A phenylalanine on a surface loop is the landmark of this site on 2-amino-4-hydroxy-6-hydroxymethyldihydropteridine pyrophosphokinase, an enzyme of folate synthesis.

The target sequence is: MAAKVSAFIGIGANLGDARVQVEQALAALARLPQSRLTAQSRLFRTAPVDAGGDDFINAVARIETELPAPALLEQLQALELAAGRERPFRNAPRTLDLDLLLYGDQVIDTPALTVPHPRLAQRAFALIPLLQIDPFISIPGHGAAHQFVPRVADQAITKL

The starting minibinder, 83 residues long, is: MTKEEFKEFIEERKKQFEKVEKELENLDDGEKEKIAEIVLDQFLIDLEFLRKESNFDDEEEIDEYYKQLEKNKEELKKYFKKN

Modelled complex:
């Protein structure tokens, strides 16, 4: 049996009732097989990165899991897909985003999965909520996460 | 969350705060204030998370954790330069 690993999941939504979508995602993450929700950040409002549109609601969850990283990724993708399917007729252009940010202290670099998430240290909407769970967490291969806060200072992020 | 999982959470957070106190002394004043603010927000989120995720009738342990968090908040005030 695989040992238990702490994994960190980035959560974002900007369609319909985005706050409710993020809260529902947190509840779904708590029910993943062989997993347990062990911490969560506050919800945050952030501006869209690439295009105009509604603001995002973001959070980070820490889960303890026995799932291997590829299996965890499949579970996250299934949750994203289910959220999109339940709103095909509601004019919801963007759906739930779930990103695997960290998987223990592992570095994974395969065609299907990159961990640490390649843009974790560059995006306030992931970095700031992560630090709220563990202020002195390290990003494997990059060093202490708090050191990257000045690099995202120009990205608007508001605690809810 | 089981009572044992709750106690593990509390012990983890106590050790984390000890680490925060140690590591904050090594940062410059601007970084100290920002990290201290993040940790203060963490205290509020922890209480909300524990109330949401716990399913036991032992409010006394949550109240004891709240009292510990108030003490930790007082220790963080020195990093905000309003003293």

That landmark, the target's Phe136, is surrounded by the binder's Val20 and Glu23 on helix 1, Leu27 in a loop, and Ile35 on helix 2. Further along, helix 2 meets the target strand running from Arg36 to Gln40. Every structure and binding outcome here is computed, and none is measured. All mutations are in the binder, each made on the best design so far.

## Position 41

If we mutate aspartate 41 to tyrosine, would you expect a stronger or weaker binder?

Prediction: Much weaker. Asp41, on helix 2, forms a salt bridge with the target's Lys159. With tyrosine, the binder cannot be placed reliably on the target, plausibly because a bulky, neutral ring cannot replace that charge pairing.

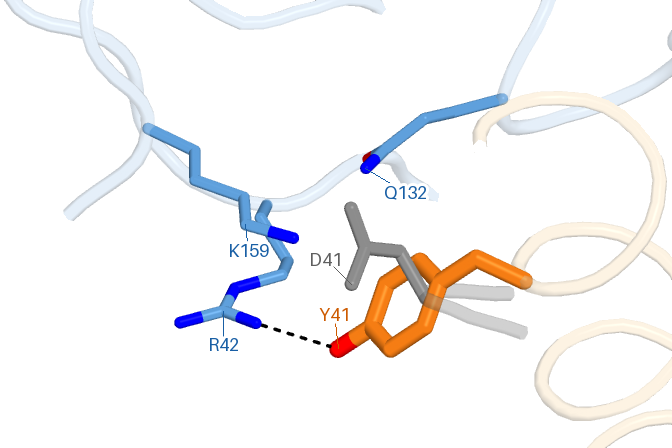
Aspartate 41 to tyrosine, with the old side chain gray, the new one orange, and the target's Arg42, Gln132 and Lys159 blue. Dashes in these pictures mark polar contacts in a single prediction; the text goes by what most predictions agree on, which may be fewer bonds.

## Position 20

How does the valine 20 to serine variant stack up against the best design so far?

Prediction: Behind it. Serine still touches the target's Phe136, though with less nonpolar surface. The binder's Gln16 and Gln42 lose hydrogen bonds to the target backbone at Ile133 and Gln132 respectively, which may contribute in this setting.

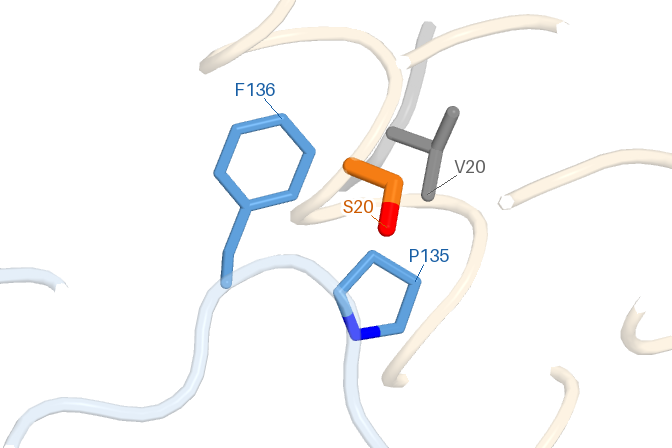
Valine 20 to serine, beside the target's Pro135 and Phe136.

## Position 5

Would glutamate 5 to aspartate tighten or loosen the modelled grip?

Prediction: Loosen it. Both side chains reach from helix 1 to form a salt bridge with the target's Arg36. Aspartate is one carbon shorter, but the contacts do not explain the loss.

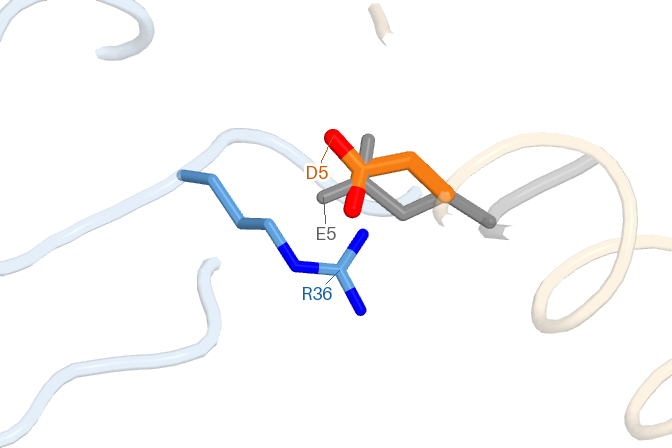
Glutamate 5 to aspartate, beside the target's Arg36.

## Positions 20 and 44

Following valine 20 to tyrosine and leucine 44 to tryptophan, how does the binder compare?

Prediction: It binds far worse. Tyr20 reaches the target's Pro135 as well as Phe136, while position 44 makes no lasting target contact before or after. The binder's Arg13 and Gln16 lose hydrogen bonds to the target's Ile133 backbone, and binder Ile35 leaves target His146. Added bulk may disturb the fit, but either mutation could be responsible.

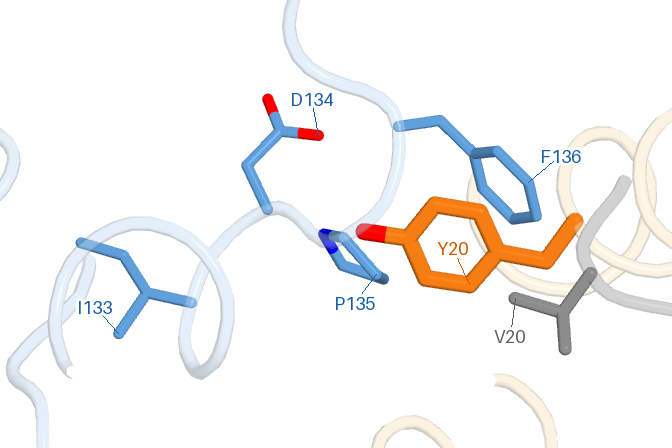
Valine 20 to tyrosine, with target residues Ile133 through Phe136.

## Position 23

If the binder's glutamate 23 is changed to lysine, is the expected binding stronger or weaker?

Prediction: Much weaker. Both residues lie against the target's Phe136, so the contacts leave this unexplained. Reversing the charge might upset the electrostatics around helix 1.

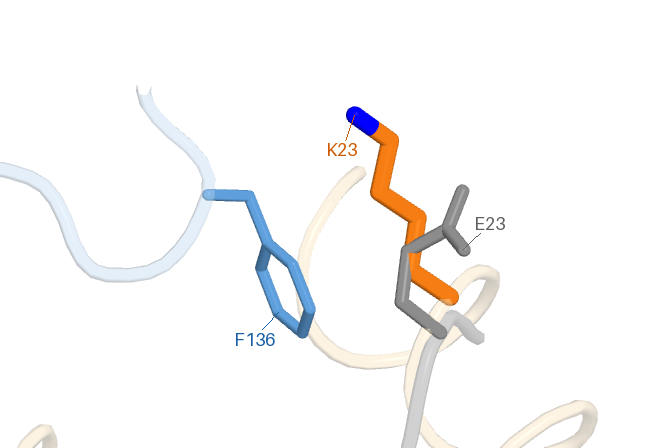
Glutamate 23 to lysine, beside the target's Phe136.

## Positions 38 and 49

Where does a variant with isoleucine 38 to threonine and phenylalanine 49 to methionine stand against the best design so far?

Prediction: Far behind it. On helix 2, Ile38 rests on the target's Leu131 and Gln132, and Phe49 covers the target strand from Leu37 to Gln40. The variant has no dependable bound arrangement. Poorer hydrophobic packing is a reasonable guess, though the two effects cannot be separated here.

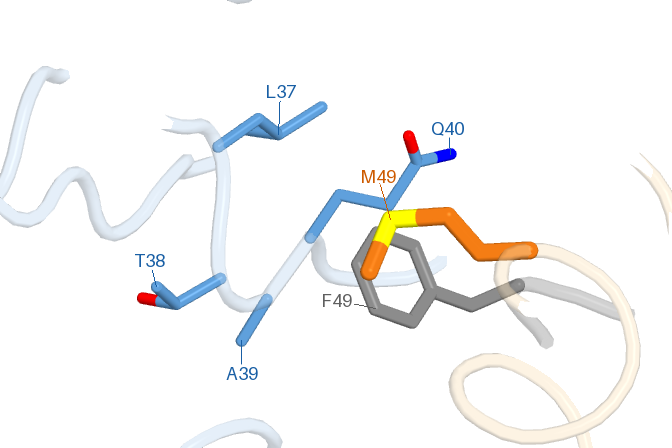
Phenylalanine 49 to methionine, with target residues Leu37 through Gln40.

## Position 45

Would isoleucine 45 to valine tighten or loosen the predicted hold?

Prediction: Tighten it. This helix 2 residue keeps touching the target's Ser41 and Arg42 but lets go of Gln132. Valine remains branched and hydrophobic with one carbon fewer, so it may fit the space more comfortably. The mutation is carried forward.

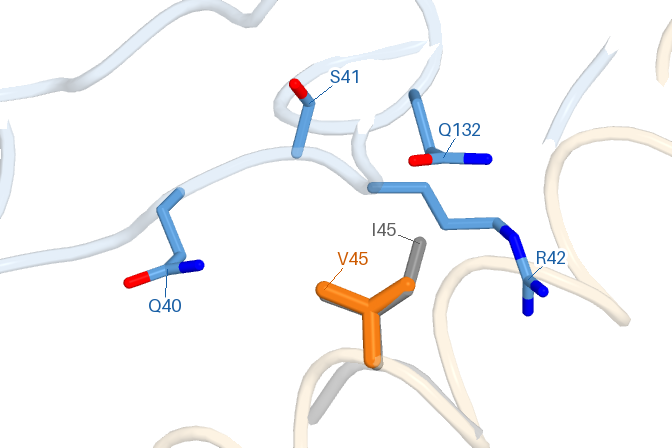
Isoleucine 45 to valine, among the target's Gln40, Ser41, Arg42 and Gln132.

## Positions 20 and 35

After valine 20 to serine and isoleucine 35 to methionine, how does the binder compare with the Val45 design?

Prediction: It binds better. Met35 keeps isoleucine's contacts with the target's Phe136 and His146 and adds Pro135, while Ser20 stays against Phe136. The binder's Arg13 moves its hydrogen bond from the target's Ile133 backbone to that of Thr38, and binder Asp41 gains one to target Gln132, although binder Glu5 loses its salt bridge.

Since serine alone hurt earlier, the longer, flexible methionine may be the source of the gain. It is never tested alone, however, and Val45 is now present too. Both mutations are carried forward.

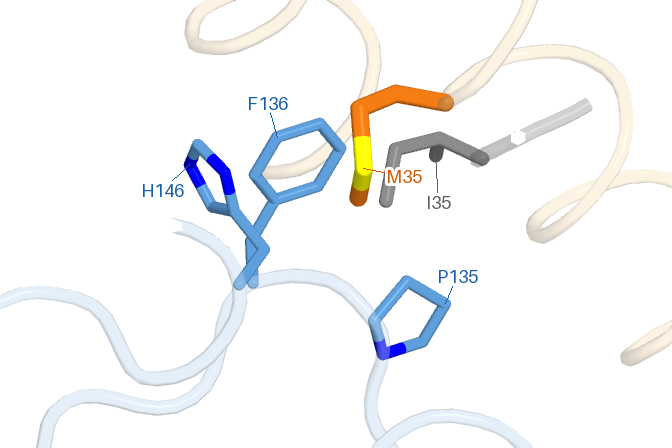
Isoleucine 35 to methionine, with the target's Pro135, Phe136 and His146.

## Positions 42 and 53

With glutamine 42 to serine and glutamate 53 to glutamine, would you predict a stronger or weaker binder?

Prediction: Neither; it is comparable. Ser42, on helix 2, retains contact with the target's Pro135 but loses glutamine's hydrogen bond to the Ile133 backbone. Position 53 only grazes target Leu37 either way, and binder Lys52 loses its polar links to the target's Glu23 and Gln40. Neither mutation is kept.

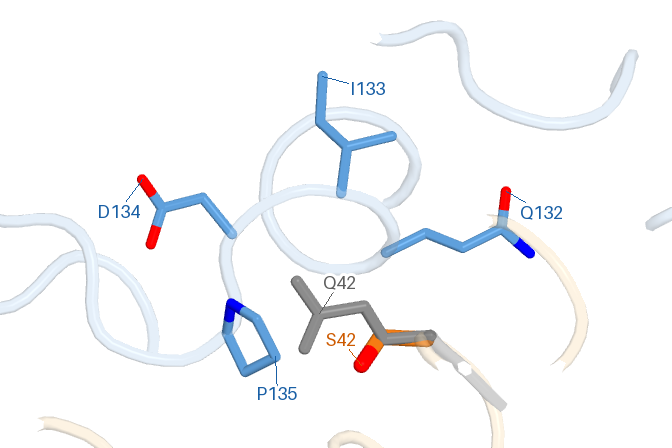
Glutamine 42 to serine, with target residues Gln132 through Pro135.

## Position 42

How does glutamine 42 to serine alone measure up against the best design so far?

Prediction: Roughly level. The hydrogen bond to target Ile133 again disappears. New packing, of binder Gln16 against target Asp134 and binder Val39 against target Phe136, may compensate. Gln42 stays.

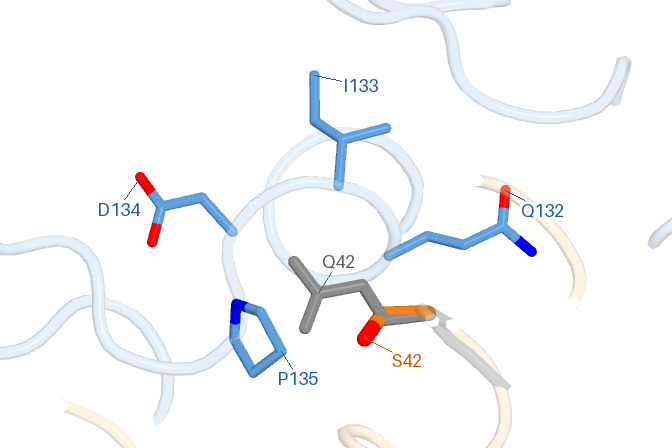
Glutamine 42 to serine, beside the target's Gln132, Ile133, Asp134 and Pro135.

## Positions 28 and 42

Would aspartate 28 to asparagine, together with glutamine 42 to serine, tighten or loosen the computed grip?

Prediction: Neither, likely. Position 28 sits in a binder loop without consistent target contact, which may be why its charge seems dispensable. Ser42 still touches target Pro135, and the best design so far is unchanged.

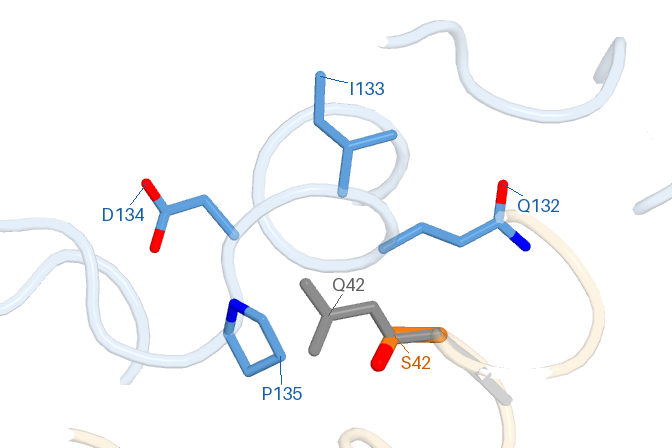
Glutamine 42 to serine, near the target segment from Gln132 to Pro135.

## Positions 16 and 42

Following glutamine 16 to isoleucine and glutamine 42 to serine, how does the binder fare?

Prediction: It binds worse. Gln16, on helix 1, hydrogen bonds to the target's Ile133 backbone. An isoleucine side chain cannot do so, and this one merely brushes Ile133 through Pro135. Because Ser42 alone is tolerated, the cost probably comes from Ile16, or from removing both glutamines together.

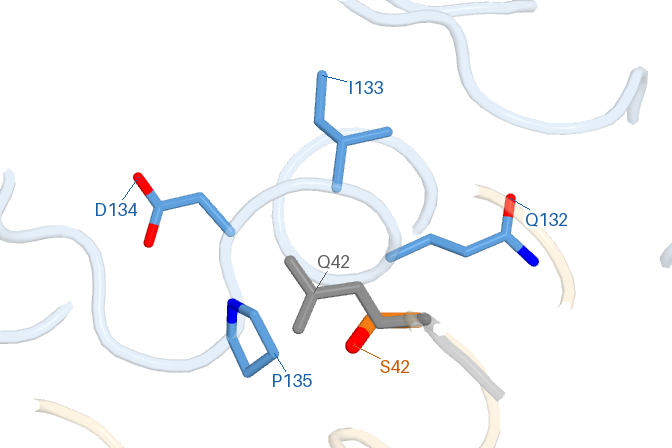
Glutamine 42 to serine, alongside target residues Gln132 through Pro135.

## Positions 24 and 49

If we mutate leucine 24 to glutamate and phenylalanine 49 to isoleucine, should we expect stronger or weaker binding?

Prediction: Much weaker. Leu24, on helix 1, lies against the target's Phe136, and Phe49 against target Leu37, Thr38 and Ala39. No trustworthy complex emerges for the variant. A charge beside Phe136, the loss of the binder's ring, or both could account for this.

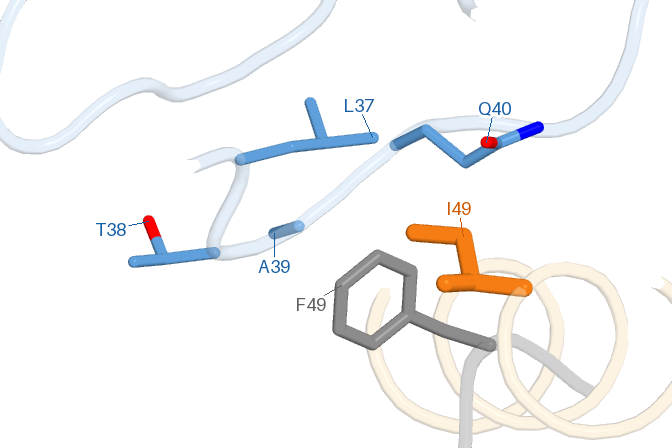
Phenylalanine 49 to isoleucine, overlaid on the earlier design's pose, with target residues Leu37 through Gln40.

## Positions 12 and 16

How does a variant with glutamate 12 to arginine and glutamine 16 to isoleucine stack up against the best design so far?

Prediction: Behind it. Glu12, on helix 1, forms a salt bridge with the target's Arg62. Arg12 puts a like charge there instead, though it gains a hydrogen bond to the target's Thr38 backbone. Binder positions 16 and 42 also lose their hydrogen bonds to target Ile133, while binder Arg13 regains one. Either mutation may contribute.

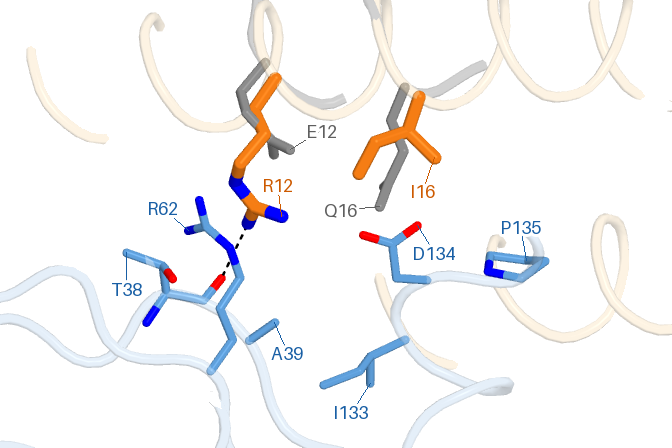
Glutamate 12 to arginine and glutamine 16 to isoleucine, with the target's Thr38, Ala39, Arg62 and Ile133 through Pro135.

## Position 49

Would phenylalanine 49 to methionine by itself tighten or loosen the modelled hold?

Prediction: Loosen it greatly. Methionine touches the target's Thr38, Ala39 and Gln40 but misses Leu37, and binder Lys52 loses its hydrogen bond to Gln40. This variant isolates position 49, suggesting that a broad, flat ring covers the strand in a way a flexible hydrophobic chain cannot.

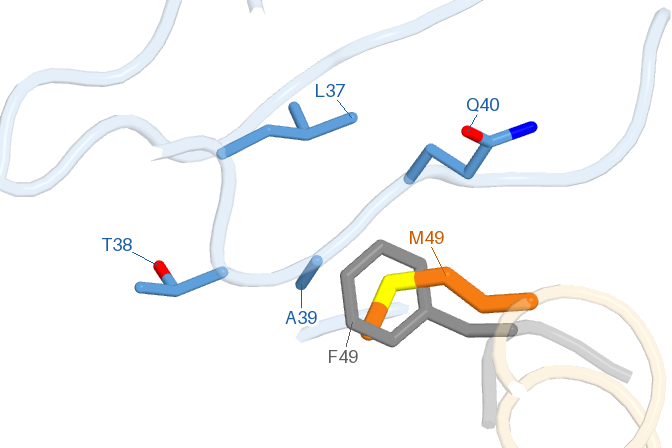
Phenylalanine 49 to methionine, beside the target's Leu37, Thr38, Ala39 and Gln40.

## Positions 12 and 38

After glutamate 12 to tryptophan and isoleucine 38 to lysine, how does the binder compare with the best design so far?

Prediction: It binds far worse. Beforehand, Glu12 pairs with the target's Arg62 and Ile38 rests on target Pro135. The variant's placement is too uncertain to read contacts from. Removing a salt bridge and putting a charge in a hydrophobic contact are both plausible causes.

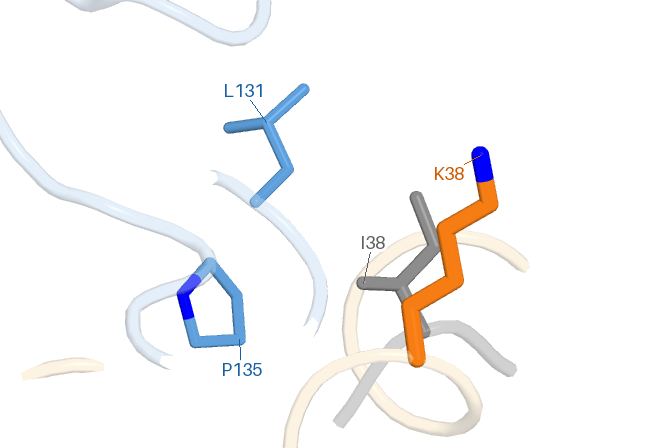
Isoleucine 38 to lysine, overlaid on the earlier design's pose, with the target's Leu131 and Pro135.

## What this target wants

The best design overall carries valine 20 to serine, isoleucine 35 to methionine and isoleucine 45 to valine. It is predicted to bind far better than the start, with a confidently modelled interface.

Its sequence is: MTKEEFKEFIEERKKQFEKSEKELENLDDGEKEKMAEIVLDQFLVDLEFLRKESNFDDEEEIDEYYKQLEKNKEELKKYFKKN

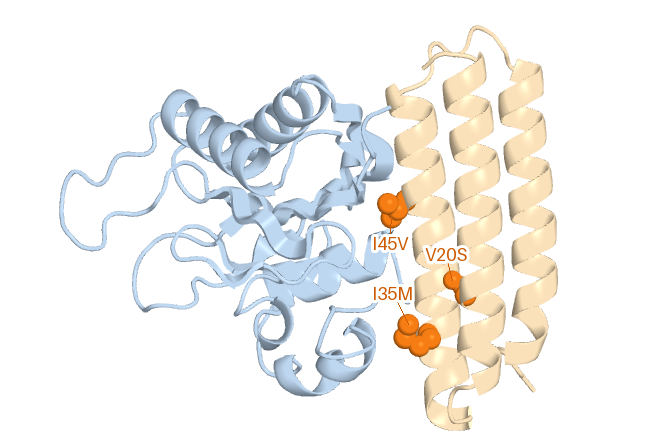
The final complex, with the target pale blue, the binder pale orange, and side chains that differ from the start as orange spheres.

The predictions favor a binder that covers two patches. Over the target's Leu37 to Ala39, they favor phenylalanine at binder position 49, with a compact valine nearby at 45. Around the target's Pro135 and Phe136, they favor hydrophobic binder residues such as Leu24, Met35 and Ile38, although each is tested only in paired mutations. Ser20 is favored only in company with Met35 and Val45.

Around these patches, the predictions favor acidic binder residues facing positive target residues: Asp41 at Lys159, Glu5 near Arg36 and, less certainly, Glu12 at Arg62. They also favor keeping the binder's Glu23 and a hydrogen bonding Gln16, whereas position 42 accepts serine. The changes to avoid are losing the ring at 49, tyrosine at 41, lysine at 23 and a shorter acid at 5, and probably also charges at 24 or 38 and large rings at 20 and 44 together.